The target was the bacterial protein RlfB.

Target sequence: MTLPPFLNLPDEAAYRAHFNANFVHAEVTTHHGIRVHFKEADFGHAFFESTQRNGVKDQFSADRSQRMDWILHTINDANADWYKGWIRRTKTYDSTRSVAVACGDFVVVLRFHARRDGQLAANFMTCYFADNSIGKIRQSPAWALEECRTALGV

Starting nanobody (both chains numbered sequentially): QVQLVESGGGLVQAGASLRLSCAASGSLLISLGSYMGWYRQAPGKQRELVAAINIFYGDTNYADSVKGRFTISRDRAKNMVYLQMNSLKPEDTAVYYCNFKSKNGATRKESWGQGTQVTVSS

Modelled complex:
Amino acid sequence: MTLPPFLNLPDEAAYRAHFNANFVHAEVTTHHGIRVHFKEADFGHAFFESTQRNGVKDQFSADRSQRMDWILHTINDANADWYKGWIRRTKTYDSTRSVAVACGDFVVVLRFHARRDGQLAANFMTCYFADNSIGKIRQSPAWALEECRTALGV
Amino acid sequence: QVQLVESGGGLVQAGASLRLSCAASGSLLISLGSYMGWYRQAPGKQRELVAAINIFYGDTNYADSVKGRFTISRDRAKNMVYLQMNSLKPEDTAVYYCNFKSKNGATRKESWGQGTQVTVSS
């Protein structure tokens, strides 16, 4: 229930090593027991910011990185709020893509898929502190595990 | 496969200090309920908890017999845990085992190291 403390490390390399050891090269699951996969490349997306008005994430963000362990808290907490993802191209809500998991204002975004063995799994897409956008996220339809399973045939 | 490797054991005089290290490798089950710690077993005795630390919250738990003398700490980036043992007594003589425990929902995993001998002479 309690959020873990901010991760306070000396530099980007230390935060990257922490991400690789505790997320990329680890077995991480949701409170449902669903495996969540993290890739090394996710670090450059989730923990960098754009310093130029070109959309390129080119600067490491200690501010984003200090909340890294909040990812695990958010997906492990059975009291976290789960929302369907909004798909801009179709203007519909989806039970498998862009799924948002919220604890307070902190959001973890997941994409679900079916494994060859018939088990449900997820990929970590990103995370952020959703100050102004949290209200819109929390107005989305609730995500349901069985609806997600049905959509993926598992 | 999870592997835990202890180091830092040895023979010391009463009153001395030792620092044990444990390196974890392999795909650990990482959850809010993940703990690393140390157990010890003296000849003729049951294995007992010495110290444990939650790897996210940093909450610690110590056996009464070591409180104030032993300190557990962790290096989150390296998946290392340390036991600083001060004011050692002959009664601390045992094989010390690193332990990893984790739970998430109904899933439980536990791993043990091979052990490192600590001998404290009077």
């Amino acid at each position: 229930m309690t959020l873990p403390p901010f991760l306070n490390l000396p530099d980007e390399a230390a935060y990257r090593a922490h991400f690789n050891a505790n997320f990329v090269h680890a077995e991480v699951t949701t409170h449902h027991g669903i495996r969540v996969h993290f890739k090394e490349a996710d670090f450059g997306h989730a923990f960098f910011e754009s310093t130029q008005r070109n959309g390129v994430k080119d600067q490491f963000s200690a501010d984003r990185s200090q909340r890294m362990d909040w990812i695990l808290h958010t997906i492990n907490d059975a009291n976290a709020d789960w929302y369907k993802g909004w798909i801009r191209r179709t203007k519909t809500y989806d039970s498998t893509r862009s799924v948002a998991v919220a604890c307070g204002d902190f959001v973890v975004v997941l994409r679900f898929h079916a494994r060859r063995d018939g088990q449900l799994a997820a990929n970590f897409m990103t995370c952020y502190f959703a100050d102004n956008s949290i209200g819109k996220i929390r107005q989305s339809p609730a995500w349901a595990l069985e609806e997600c399973r049905t959509a993926l045939g598992v | 496969q999870v592997q835990l490797v202890e180091s830092g054991g040895g023979l010391v005089q009463a009153g001395a200090s030792l620092r044990l290290s444990c390196a974890a490798s392999g795909s650990l089950l990482i959850s809010l309920g993940s703990y690393m710690g140390w157990y010890r077993q003296a000849p003729g005795k049951q294995r007992e908890l010495v110290a444990a630390i939650n790897i996210f919250y940093g909450d610690t738990n110590y056996a009464d017999s070591v409180k104030g003398r032993f300190t557990i700490s962790r290096d989150r980036a390296k998946n290392m845990v340390y036991l600083q043992m001060n004011s050692l007594k002959p009664e601390d003589t045992a094989v010390y085992y690193c332990n990893f425990k984790s739970k998430n929902g109904a899933t439980r995993k536990e791993s043990w190291g091979q052990g490192t001998q600590v001998t404290v002479s009077s």

All structures and outcomes here came from computational prediction, and none was measured in an assay.

## Step 1: Y57N

The binder's Y57, in CDR2, packed against target T2 and P4 and hydrogen-bonded to the T2 backbone. Against the baseline, initially the starting design, the Y57N variant lost heavily on predicted affinity. It had no reliable pose. Asparagine can hydrogen-bond, but probably could not replace the ring's packing.

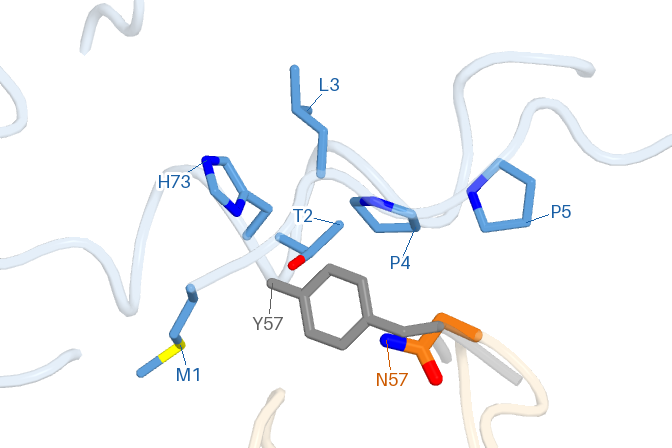
Y57N near target T2 and P4, with the old side chain gray, the new one orange and target residues blue. Dashes in these pictures mark polar contacts in a single prediction; the text follows the consensus of the predictions, so the two can differ.

## Step 2: L28Q

L28, in the binder's CDR1, formed a backbone-to-backbone hydrogen bond with target E27. Carrying L28Q, the binder was impaired in predicted binding. That bond survived, but the salt bridge from binder K109 to target E27 disappeared. The polar side chain may have affected the loop indirectly.

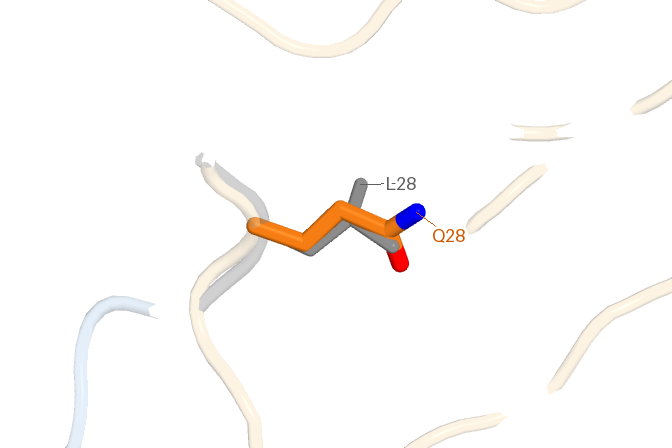
L28Q, with no target residue close enough to be drawn.

## Step 3: I30G+L32I

In CDR1, I30 packed against target A26 and L72 and paired its backbone with E27. Binder L32 contacted target H73, and its backbone hydrogen-bonded to N76. Incorporating both mutations sharply reduced predicted affinity, and the pose became uncertain. Glycine removes hydrophobic bulk and loosens the backbone, a plausible cause, although the step did not separate the mutations.

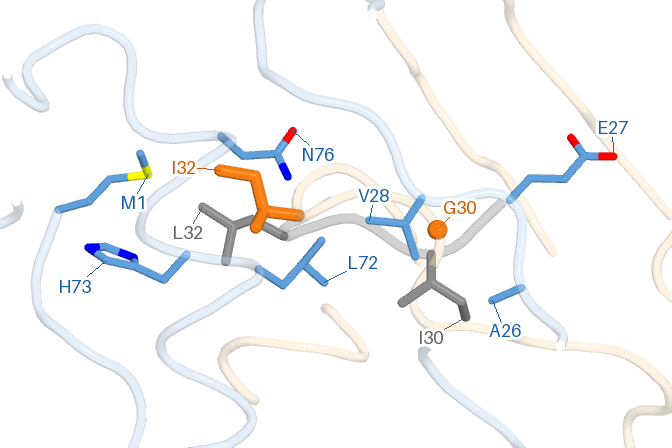
I30G+L32I near target A26, E27, L72, H73 and N76.

## Step 4: L32Y+F56Y

Binder L32 lay against target H73, while F56, in CDR2, rested on D69 and L72 of the same helix. The pair was predicted to be strongly detrimental to binding. No dependable pose emerged. Either tyrosine could have crowded the helix or buried a hydroxyl without a partner.

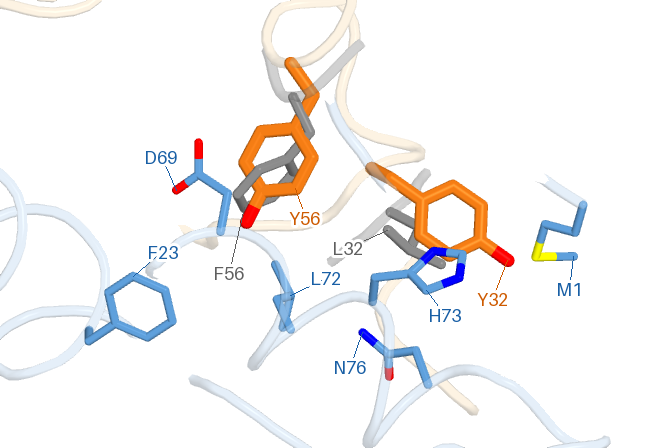
L32Y+F56Y near target D69, L72 and H73.

## Step 5: G26Y

Binder G26, in CDR1, only grazed target H25. The G26Y variant fell far behind the baseline on predicted affinity and could not be placed with confidence. So light a contact explained little, but the loop may have needed glycine's small size or backbone freedom.

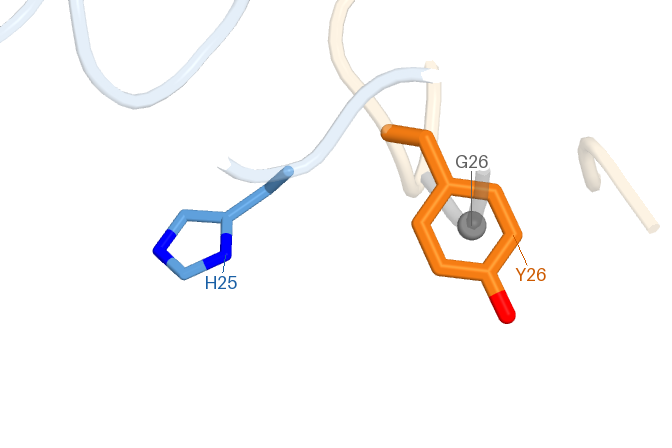
G26Y, overlaid on the baseline pose, beside target H25.

## Step 6: Y57S

This mutation replaced the binder ring lying against target T2 and P4 with a short, hydroxyl-bearing side chain. With Y57S, modelled binding was severely impaired, and no trustworthy pose was found. As with asparagine, a small polar group seemed a poor substitute for a broad packing surface.

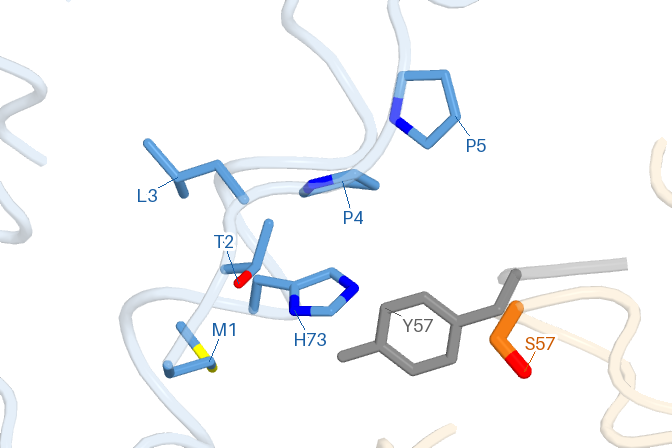
Y57S near target T2, L3, P4 and P5.

## Step 7: Y57F

Binder Y57 both packed against the target's N-terminus and hydrogen-bonded to the T2 backbone, and phenylalanine differed only in lacking the hydroxyl. Incorporating Y57F boosted predicted affinity, and the variant became the baseline.

F57 gave up the hydrogen bond but packed along target T2, L3, P4 and P5. Binder N104, in CDR3, also lost its bond to the target T30 backbone. Together with the asparagine and serine results, this suggested that the ring was what mattered, probably because proline and leucine offer it a nonpolar surface.

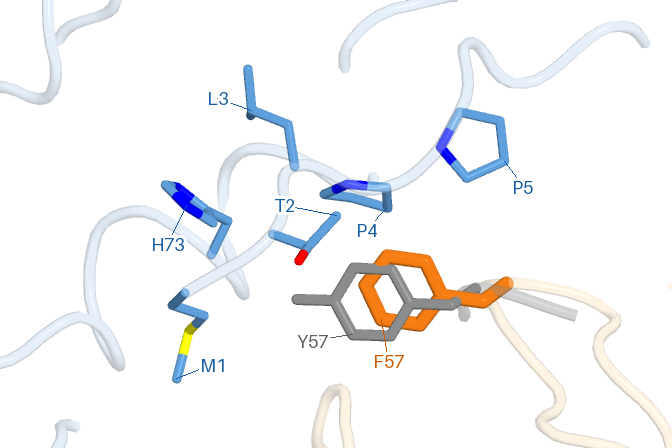
Y57F near target T2, L3, P4 and P5.

## Step 8: F56L

The binder's F56 ring sat against target D69 and L72. Applied to the new baseline, F56L was predicted to be highly detrimental. The model settled on no convincing pose. Leucine kept the hydrophobic character, so the missing feature was probably the ring's size or flat shape.

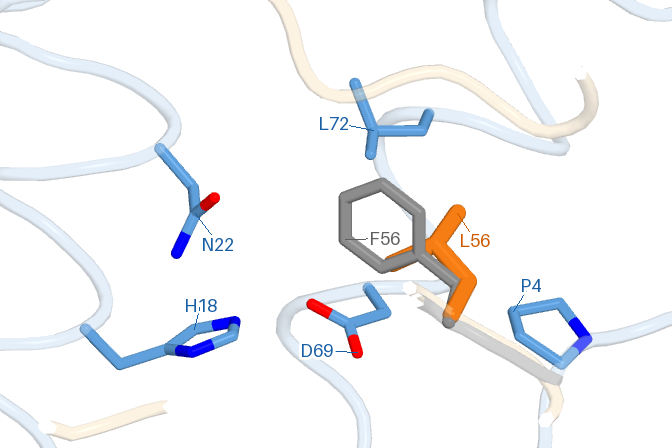
F56L, overlaid on the baseline pose, near target N22, D69 and L72.

## Step 9: L29F+T107I

Binder L29, in CDR1, packed against target E27, whereas T107, in CDR3, had no persistent target contact. The double variant won on predicted affinity and was carried forward as the baseline, retaining Y57F.

F29 covered target E27 and T29, and I107 brushed the same threonine. Binder N104 lost its bond to the target T29 backbone, and K109 lost its salt bridge to E27. Added nonpolar packing may have outweighed those polar contacts, though neither mutation could be credited alone. Elsewhere, binder I30 and F56 now reached target N22, and N104 hydrogen-bonded to target N76.

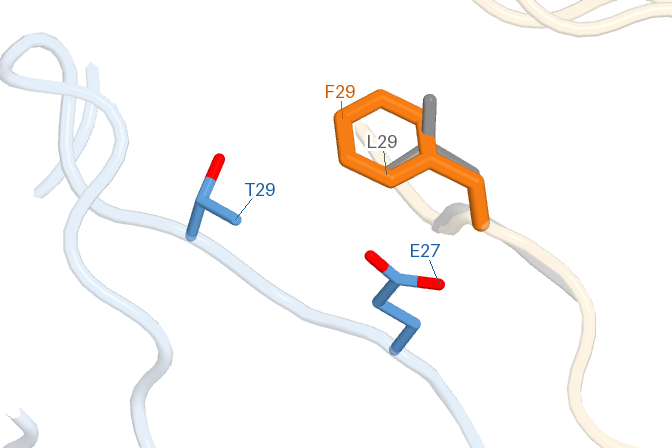
L29F beside target E27 and T29.

## Step 10: F56Y

In this baseline, binder F56 packed against target N22, D69 and L72. Carrying F56Y, the binder was greatly impaired in predicted binding.

Y56 kept D69 and L72 but lost N22. Binder I30 shifted from target N22 to L72, and N104 exchanged its bond to target N76 for one to the T29 backbone. Binder L32 regained its backbone bond to N76. The hydroxyl probably fitted poorly, and may also have contributed to the loss in step 4.

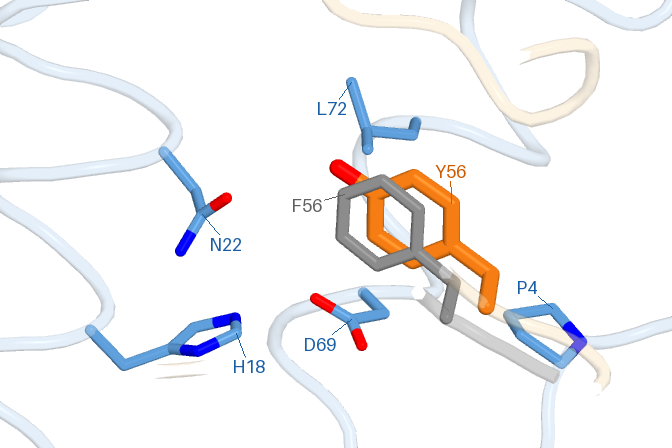
F56Y near target N22, D69 and L72.

## Step 11: F56L

Leucine was tried again at binder position 56, where the ring now touched target N22 as well as D69 and L72. Incorporating F56L cut predicted affinity steeply and left the pose unresolved. The mutations from step 9 evidently did not compensate for the missing ring.

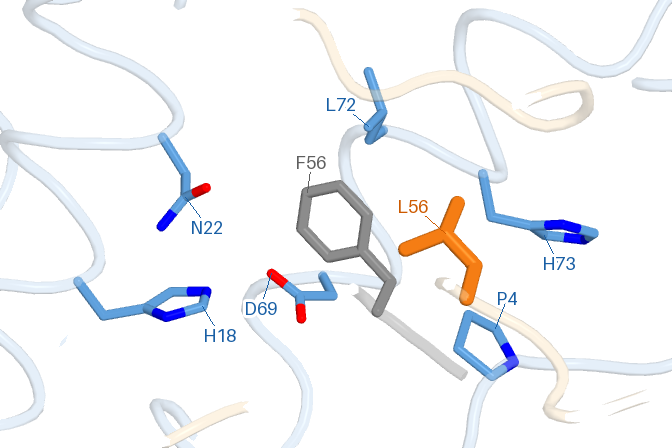
F56L near target H18, N22, D69 and L72.

## Step 12: I30Q

Binder I30 packed against target N22 and A26, with its backbone bonded to that of E27. I30Q was predicted to be very unfavorable for binding, and gave no credible pose. Glutamine could in principle make the same backbone bond, so the loss of a branched, nonpolar side chain was the likelier cause.

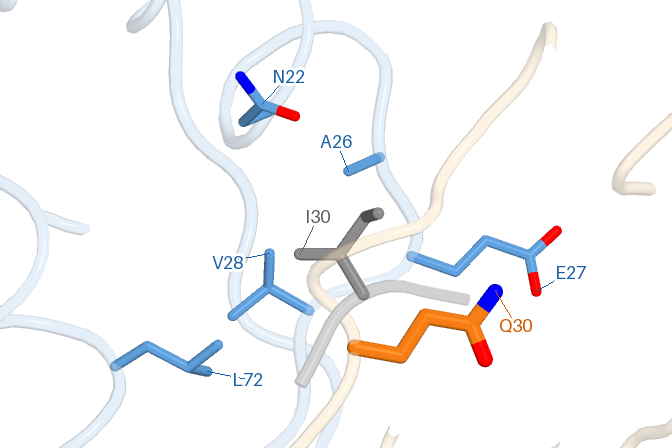
I30Q near target N22, A26, E27 and L72.

## Step 13: G26T

Binder G26 still made only glancing contact with target H25. Against the baseline, the G26T variant lost on predicted affinity by a wide margin, without a well-defined pose. Threonine is much smaller than tyrosine, so their similar results suggested very little room or a backbone shape that favors glycine.

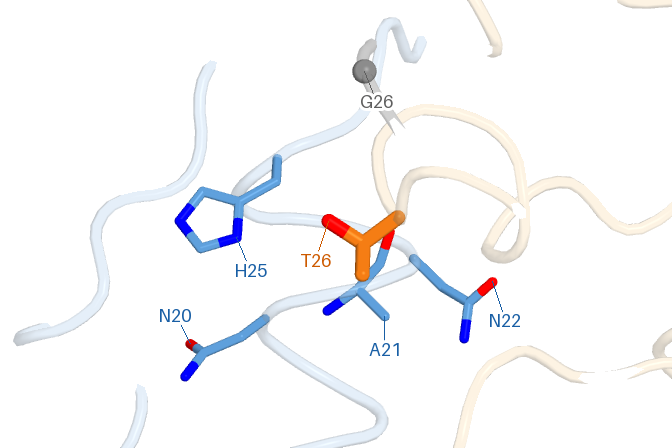
G26T, overlaid on the baseline pose, near target A21, N22 and H25.

## Step 14: F56H

This mutation placed a smaller, polar ring where binder F56 met target N22, D69 and L72. With F56H, computed binding was much weaker and the placement uncertain. Aromaticity alone seemed insufficient: the results with histidine, leucine and tyrosine together pointed to a site suited to a flat, wholly nonpolar ring.

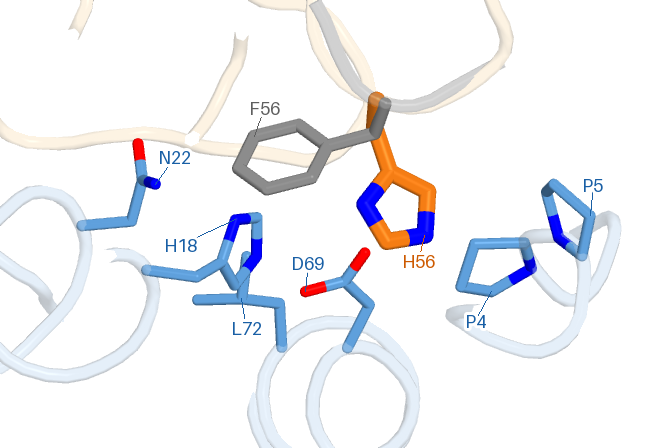
F56H, overlaid on the baseline pose, near target N22, D69 and L72.

## Step 15: L28W+I30V

Binder L28 and I30 both paired their backbones with target E27, and I30 also packed against N22 and A26. Incorporating the two mutations reduced predicted affinity.

Both backbone bonds remained. W28 added packing against target A26 and a hydrogen bond to the A21 backbone, while the shorter V30 kept A26 but lost N22. The new contacts brought no net benefit, and the cost could have come from tryptophan's bulk, valine's shorter reach or both.

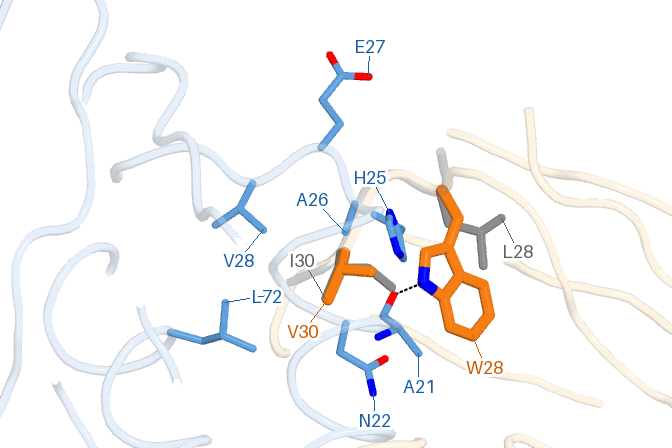
L28W+I30V near target A21, N22, A26 and E27.

## Step 16: L32I+I55L

Binder L32 packed against target P4, L72 and H73, and I55, in CDR2, lightly touched N22. The pair was predicted to be roughly neutral for binding, and the baseline was kept.

I32 traded target P4 for packing and a backbone bond at N76, while L55 made no lasting contact. Binder I30 lost target N22, and N104 swapped its bond to N76 for bonds to the target T29 and T30 backbones. These exchanges may have balanced out. The tolerance of isoleucine here made I30G the likelier cause of the loss in step 3, although the backgrounds differed.

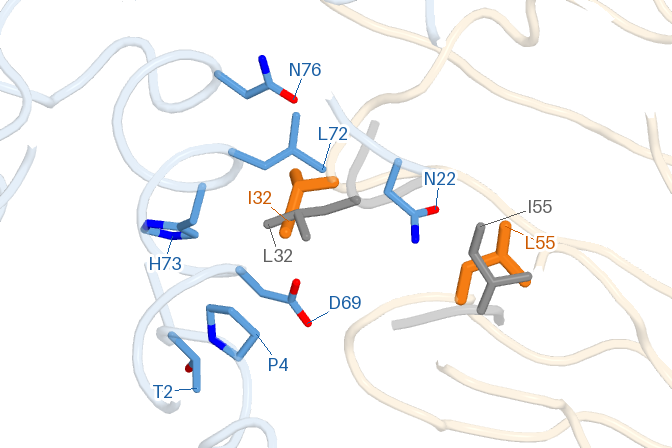
L32I+I55L near target P4, N22, L72, H73 and N76.

## What the predictions favored

The best design came from step 9 and carried L29F+Y57F+T107I. It had a confidently modelled interface and was predicted to bind far better than the starting nanobody.

Final sequence: QVQLVESGGGLVQAGASLRLSCAASGSLFISLGSYMGWYRQAPGKQRELVAAINIFFGDTNYADSVKGRFTISRDRAKNMVYLQMNSLKPEDTAVYYCNFKSKNGAIRKESWGQGTQVTVSS

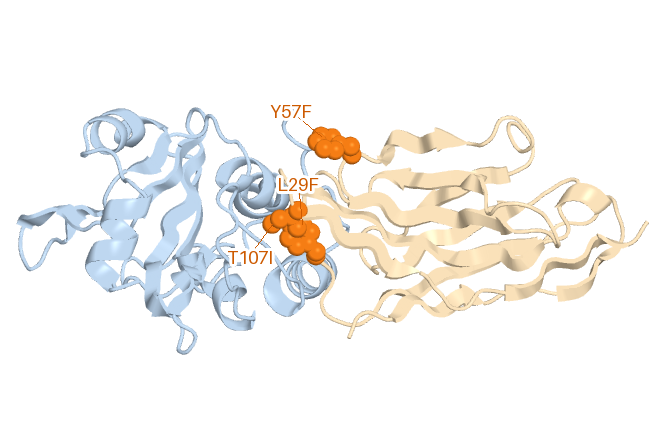
The final complex, with the target pale blue, the binder pale orange and the side chains that differ from the start as orange spheres.

The predictions favored two phenylalanines in CDR2: F56 against target N22, D69 and L72, and F57 along the target's N-terminal T2 to P5. In CDR1, they favored backbone pairing of L28 and I30 with target E27, isoleucine at position 30 against N22 and A26, and an aliphatic side chain at 32 against L72 and H73. Binder F29 and I107 helped as a pair near target T29.

Binder N104 hydrogen-bonded to target T29 and N76, though its partners varied between designs. Framework residues R76, A77 and N79 touched target L7, A14, H18 and A21, but were never mutated.

The changes to avoid were tyrosine, histidine or leucine at binder position 56, small polar residues at 57, glutamine at 28 or 30, probably glycine at 30, and added bulk at G26. Overall, the predictions favored well-fitted nonpolar packing around the backbone pairing with target E27, even at the expense of other hydrogen bonds or a salt bridge.